# Fitting a minibinder to the strands and loops of YjhB

This site on ADP-ribose pyrophosphatase YjhB, a NUDIX-family protein from an unclassified Phyllobacterium, poses a problem of mixed chemistry. Aromatic rings and prolines lie among charges, hydroxyls and exposed backbone, much of it in loops. A binder has to cover the nonpolar surfaces while providing partners for the polar groups it takes away from water.

Target sequence: MAQIPLSPTVDGVSAVCIRNEAFLLVERGREPSKGWLAFPGGRREEGEAPDAAAIRELFEETGIIATEVSYLDTVVFDYSTPEFPAPKAYHLAVFLAHDPVGEAVAADDAAAVHWLKFEEMAAFDVTPSVLEMADTLTRNFKS

Starting minibinder, 65 residues: MKSFEEYLDGIPLPESFKRLMRAFEAGEPEAARALARDLARSGISEREVRRLVEQVVMKYEFENN

All structures and binding effects here are computed, and none is measured. In each round a script makes substitutions in the parent sequence, meaning the best design so far, and the variant is compared with that parent.

## Helix 4 beside target R28, P32 and S129

Round 1 makes V57→K and E61→D in the binder's helix 4. V57 rests on target P32 and W36, while E61 forms a salt bridge with target R28, hydrogen-bonds to S33 and touches P32. The variant underperforms in silico and has no reliable docked structure. Lysine brings charge to a nonpolar patch, and aspartate may be too short to reach the arginine, so either could be responsible.

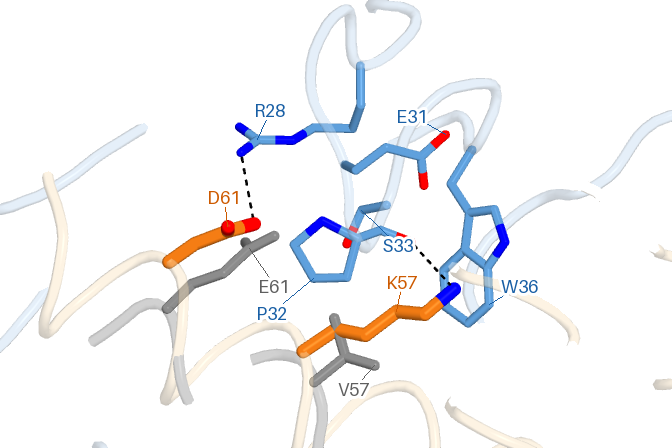
Binder E61→D and V57→K near target R28, P32, S33 and W36, with old side chains gray, new ones orange and target residues blue. Dashes in these pictures mark polar contacts in a single prediction; only those that persist from model to model count as bonds in the text.

Round 2 pairs E61→F with F62→Y. Next to the salt-bridging E61, binder F62 lies against target D11, G12, R43, F77 and Y90, and its backbone hydrogen-bonds to R43. Predicted binding is weaker, and the binder cannot be placed with confidence. Phenylalanine cannot replace the charge pair, and tyrosine's hydroxyl may lack room or a partner.

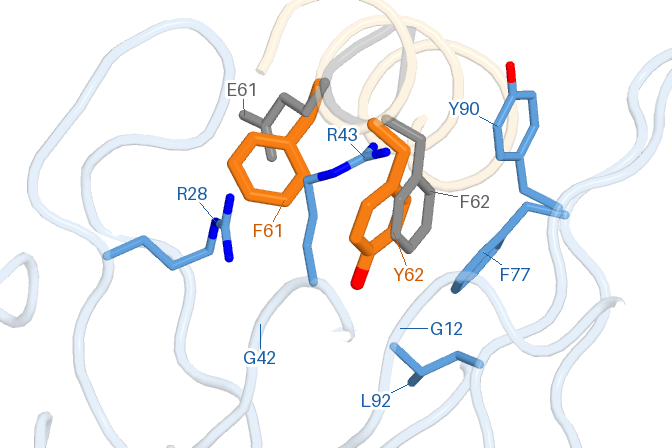
Binder F62→Y and E61→F, overlaid on the parent's pose, with target G12, R28, R43, F77 and Y90.

Round 3 combines F62→Y with E54→R. Binder E54 contacts target F77 and the T127–S129 stretch, hydrogen-bonding to T127 and to both the side chain and backbone of S129. This pair is inferior by the score, with no dependable binding geometry. A carboxylate accepts hydrogen bonds whereas arginine donates them, which could undo that network, although the tyrosine may also contribute.

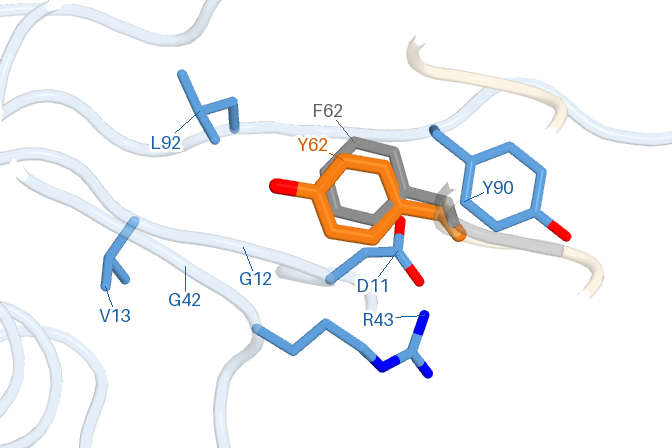
Binder F62→Y, overlaid on the parent's pose, among target D11, G12, R43, Y90 and L92.

In round 4, Y7→L replaces a helix 1 residue that hydrogen-bonds to target Y79, and E61→K replaces the partner of target R28. The combination is predicted to be harmful, and the complex is left uncertain. Lysine facing arginine would plausibly turn attraction into repulsion, but the missing tyrosine is a second possible cause.

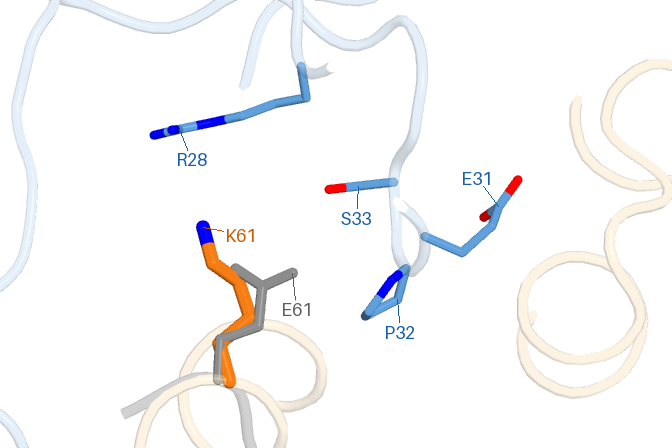
Binder E61→K beside target R28, E31, P32 and S33.

Round 5 tries V57→M and E61→Q, at the positions that meet target P32/W36 and R28. The variant underperforms in silico, without a credible pose. Glutamine keeps glutamate's length but lacks its charge, and methionine may overfill valine's space. The four replacements of E61 together suggest a need for both charge and reach, though none is tested alone.

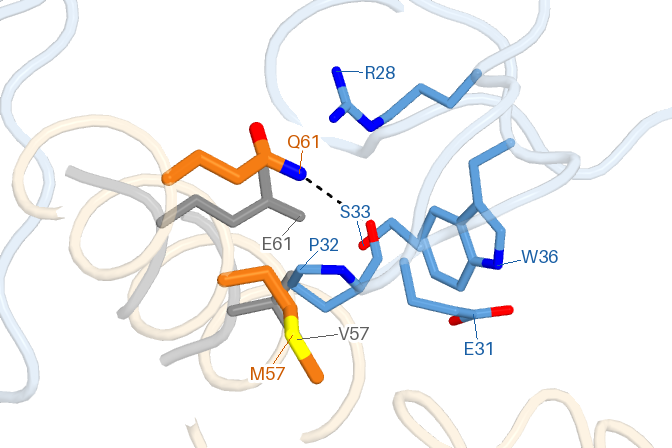
Binder E61→Q and V57→M with target R28, P32, S33 and W36.

Round 6 makes E25→A and E54→K. Binder E25, in helix 2, only grazes target E31 and P32, while E54 holds the hydrogen bonds to T127 and S129. Predicted binding weakens, and no trustworthy complex emerges. Since E25 contributes little contact, the likelier cause is lysine, which cannot accept those bonds.

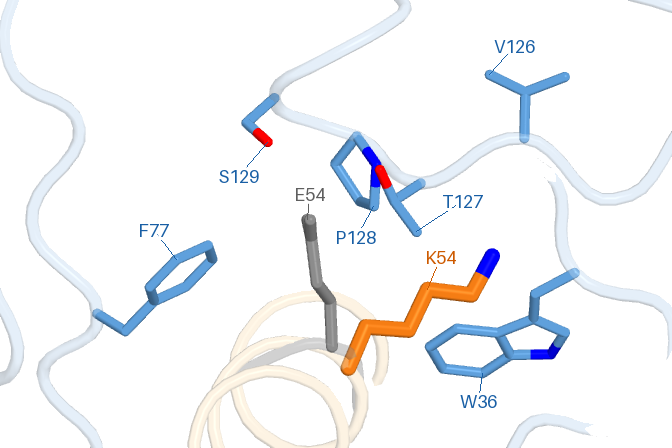
Binder E54→K near target F77, T127, P128 and S129.

## The aromatic surface around target F77

Round 7 introduces V53→L and F62→L. Binder V53 sits on target W36, and F62 spans the surface from G12 to F77 and Y90. The pair is predicted to be harmless, about level with the parent sequence, which stays in place. L53 still meets W36. L62 keeps target D11, R43, Y90 and the backbone hydrogen bond, but loses G12 and F77. Elsewhere, binder E25 gains hydrogen bonds to target S33 while approaching the like charge of E31. A ring at 62 thus appears dispensable, at least in this combination.

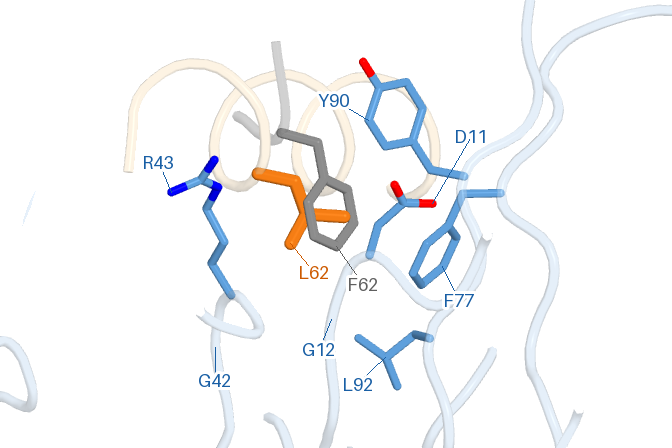
Binder F62→L among target D11, G12, R43, F77 and Y90.

Round 8 makes E54→L and Q55→L. Both original residues touch target F77, and E54 also bonds to T127 and S129. The result is inferior by the score, and its docking is unresolved. Leucine could suit the aromatic ring but offers nothing to the hydroxyls or backbone. Like arginine and lysine at 54, it lacks an acceptor, a plausible common cause.

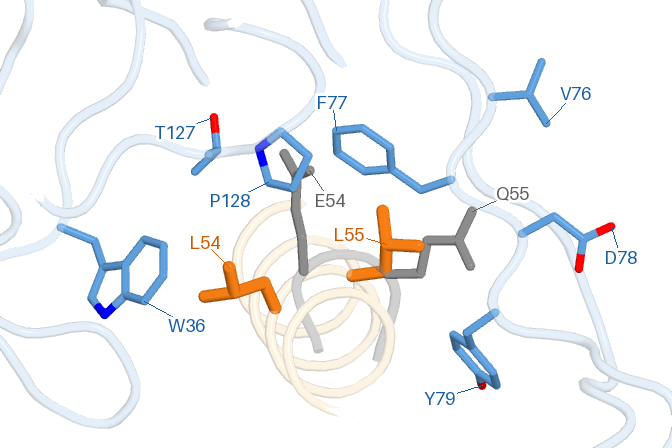
Binder E54→L and Q55→L near target F77, D78, Y79 and T127.

In round 9, R33→W replaces a helix 3 residue salt-bridged to target D125, and M58→D replaces one lying on target F77. Predicted binding is weaker, with no convincing arrangement of the two chains. Losing the charge pair and pressing a carboxylate against a nonpolar ring could each be costly.

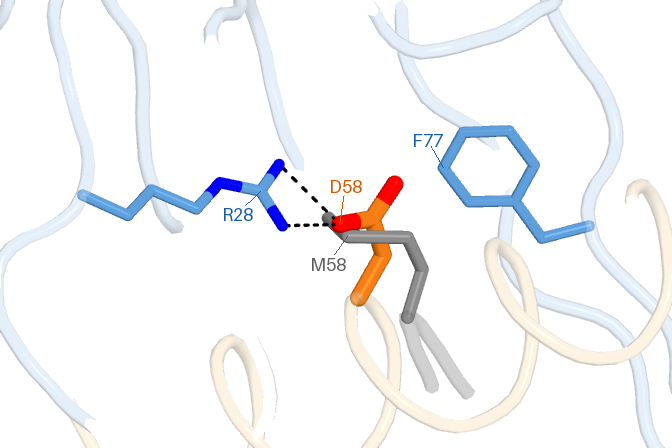
Binder M58→D beside target R28 and F77.

## The target loop from D78 to T81

Round 10 brings F24→L and Q55→S. Binder F24, in helix 2, brushes target E31, P32 and W36, and Q55 leans on F77. The variant outperforms the parent sequence in silico, and both substitutions are carried forward. L24 remains peripheral, near target E31 and S33. S55 keeps F77 and adds contact with D78, including a hydrogen bond to its backbone, while binder E61 packs more closely on target R28. A short polar side chain may let the helix settle against the loop, although L24 could share the credit.

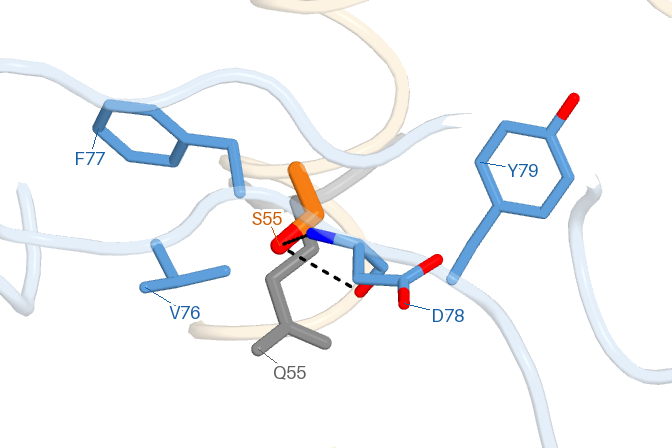
Binder Q55→S against target V76, F77, D78 and Y79.

Round 11 makes L52→I and K59→T. Both parent residues contact target Y79, and K59 also hydrogen-bonds to the backbone of K88. Predicted binding is much stronger, and this variant becomes the parent sequence. I52 stays on Y79, and T59 packs against both Y79 and Y90. In the binder's loop after helix 1, P12 gains target Y79 and P87, and P14 gains T81. The gain comes despite losing the K88 bond, binder Y7's bond to Y79, binder R51's salt bridge to E132 and the added E61 packing. Compact, branched side chains may let the tyrosines and loops fit together better, but the two effects cannot be separated.

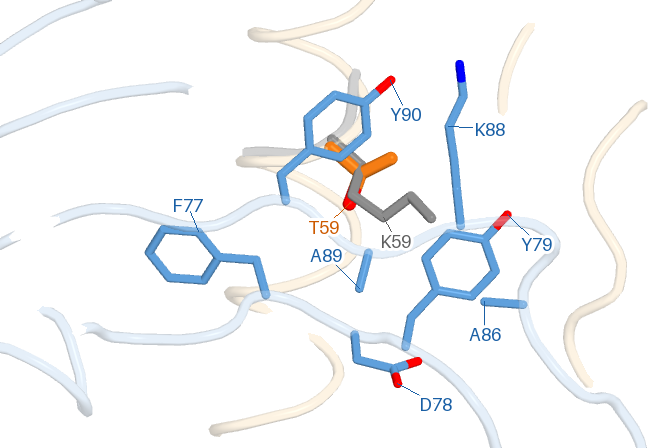
Binder K59→T with target F77, Y79, K88 and Y90.

Round 12 tests I52→M with N65→E. Binder I52 packs on target Y79, and the terminal N65 is only marginally in contact with R30 and R43. The pair is predicted to be harmful. E65 now lies against R43, but M52 merely skims Y79 and T81. Binder P14 loses target T81, R50 loses P128, and R51 loses its hydrogen bond to the D78 backbone. Flexible methionine may support this region less well than isoleucine, though E65 cannot be excluded.

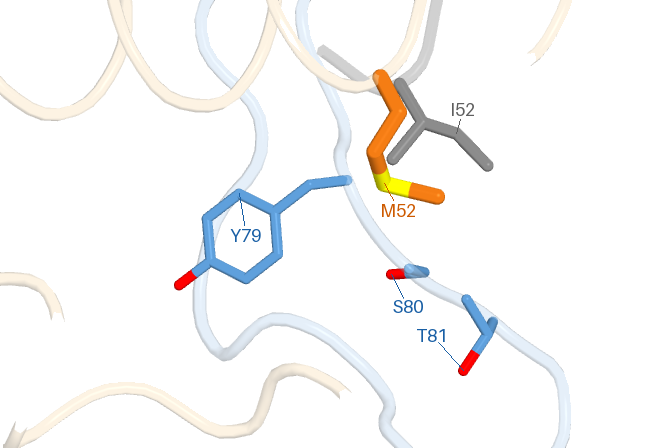
Binder I52→M next to target Y79, S80 and T81.

Round 13 makes Y7→F and V49→I. Binder Y7 by now has only a faint contact with target Y79, and V49, in helix 4, has no persistent target contact. The variant is superior by the score and becomes the parent sequence. Neither new side chain touches the target consistently, so the contacts do not explain the gain. Better packing within the binder is one possibility.

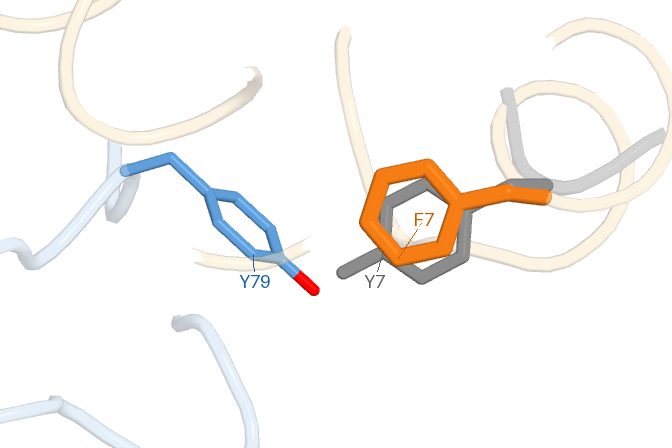
Binder Y7→F near target Y79.

## Target Y79, Y90 and the loop between them

Round 14 makes S55→Q and E63→N. Binder S55 contacts target F77, D78 and Y79 and bonds to the D78 backbone, while E63 both packs on and hydrogen-bonds to Y90. The variant underperforms in silico by a wide margin. Q55 keeps the packing without the hydrogen bond, and N63 keeps the hydrogen bond without the packing. Binder R50 gains a bond to the target V126 backbone, but the P12–P87, P14–T81 and R51–D78 contacts (binder residue first) disappear. The longer glutamine may shift the binder away from the loop.

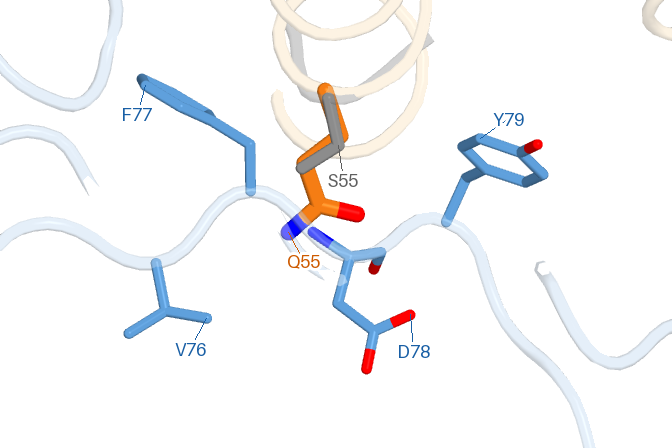
Binder S55→Q beside target V76, F77, D78 and Y79.

Round 15 restores two starting residues with I52→L and S55→Q. In this parent, I52 lightly touches target Y79, S80 and T81, and S55 bonds to the D78 backbone. Predicted binding is far weaker. L52 packs on Y79, and this time Q55 keeps the D78 bond, so that bond alone cannot account for serine's apparent advantage. Binder R50 again reaches the target V126 backbone, while binder P12 loses Y79 and P87, and P14 loses T81. The recurring pattern suggests that bulk at 55 disturbs the packing of the binder's prolines, though glutamine has a partner substitution in both rounds.

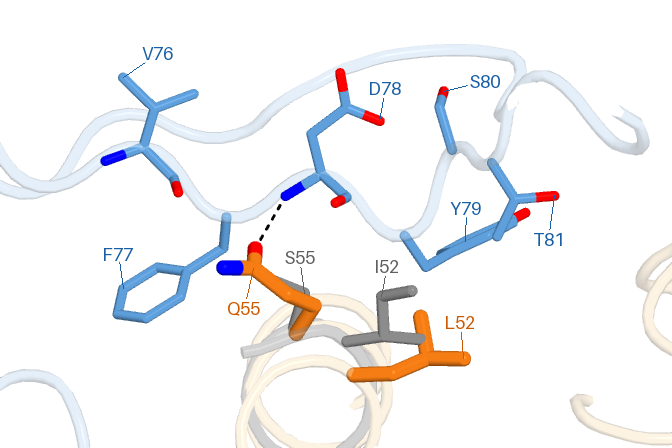
Binder S55→Q and I52→L along target F77, D78, Y79, S80 and T81.

Round 16 pairs P12→L with E63→R. Binder P12 nestles among target Y79, F84 and P87, and E63 packs on and bonds to Y90. The combination is predicted to be very harmful. L12 retains only F84, and R63 touches Y90 without a hydrogen bond. New bonds from binder R51 to the target S80 backbone, and from the binder N65 backbone to target R43, do not compensate. Proline probably both shapes its loop and fits the surrounding rings, while glutamate offers Y90 a better acceptor than arginine can. Either loss could matter.

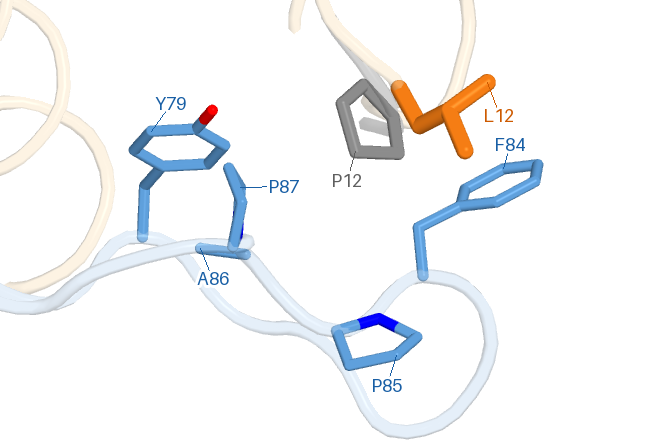
Binder P12→L with target Y79, F84, P85, A86 and P87.

## The complete interface

The best design comes from round 13 and carries Y7→F, F24→L, V49→I, L52→I, Q55→S and K59→T. It is far superior to the start by the score, and its interface is modelled with confidence.

Final sequence: MKSFEEFLDGIPLPESFKRLMRALEAGEPEAARALARDLARSGISEREIRRIVESVVMTYEFENN

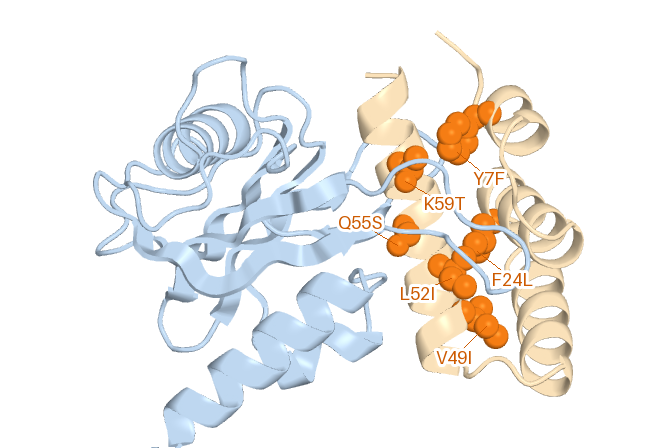
The final complex, with the target pale blue, the binder pale orange and side chains that differ from the start as orange spheres.

The predictions favor a binder whose helix 4 carries most of the interface, with glutamates at 54 for target T127 and S129, at 61 for R28, and at 63 for Y90. Between them it needs nonpolar side chains: V53 and V57 on the target's W36/P32 patch, M58 on F77, and phenylalanine at 62, where leucine also seems tolerable. Around target D78, Y79 and Y90, the preferred set is compact: I52, S55 and T59, with binder prolines 12 and 14 covering the loop that holds T81, F84 and P87.

The choices to avoid, as predicted, are removing the carboxylate at 54 or 63, shortening or neutralizing it at 61, reversing any of these charges, placing charge at 57 or 58, using tyrosine or glutamine at 62 and 55 respectively, and replacing P12. Because every round changes two positions, these preferences remain inferences from pairs. Across them, close fit to the target's loops appears to count for more than adding peripheral hydrogen bonds.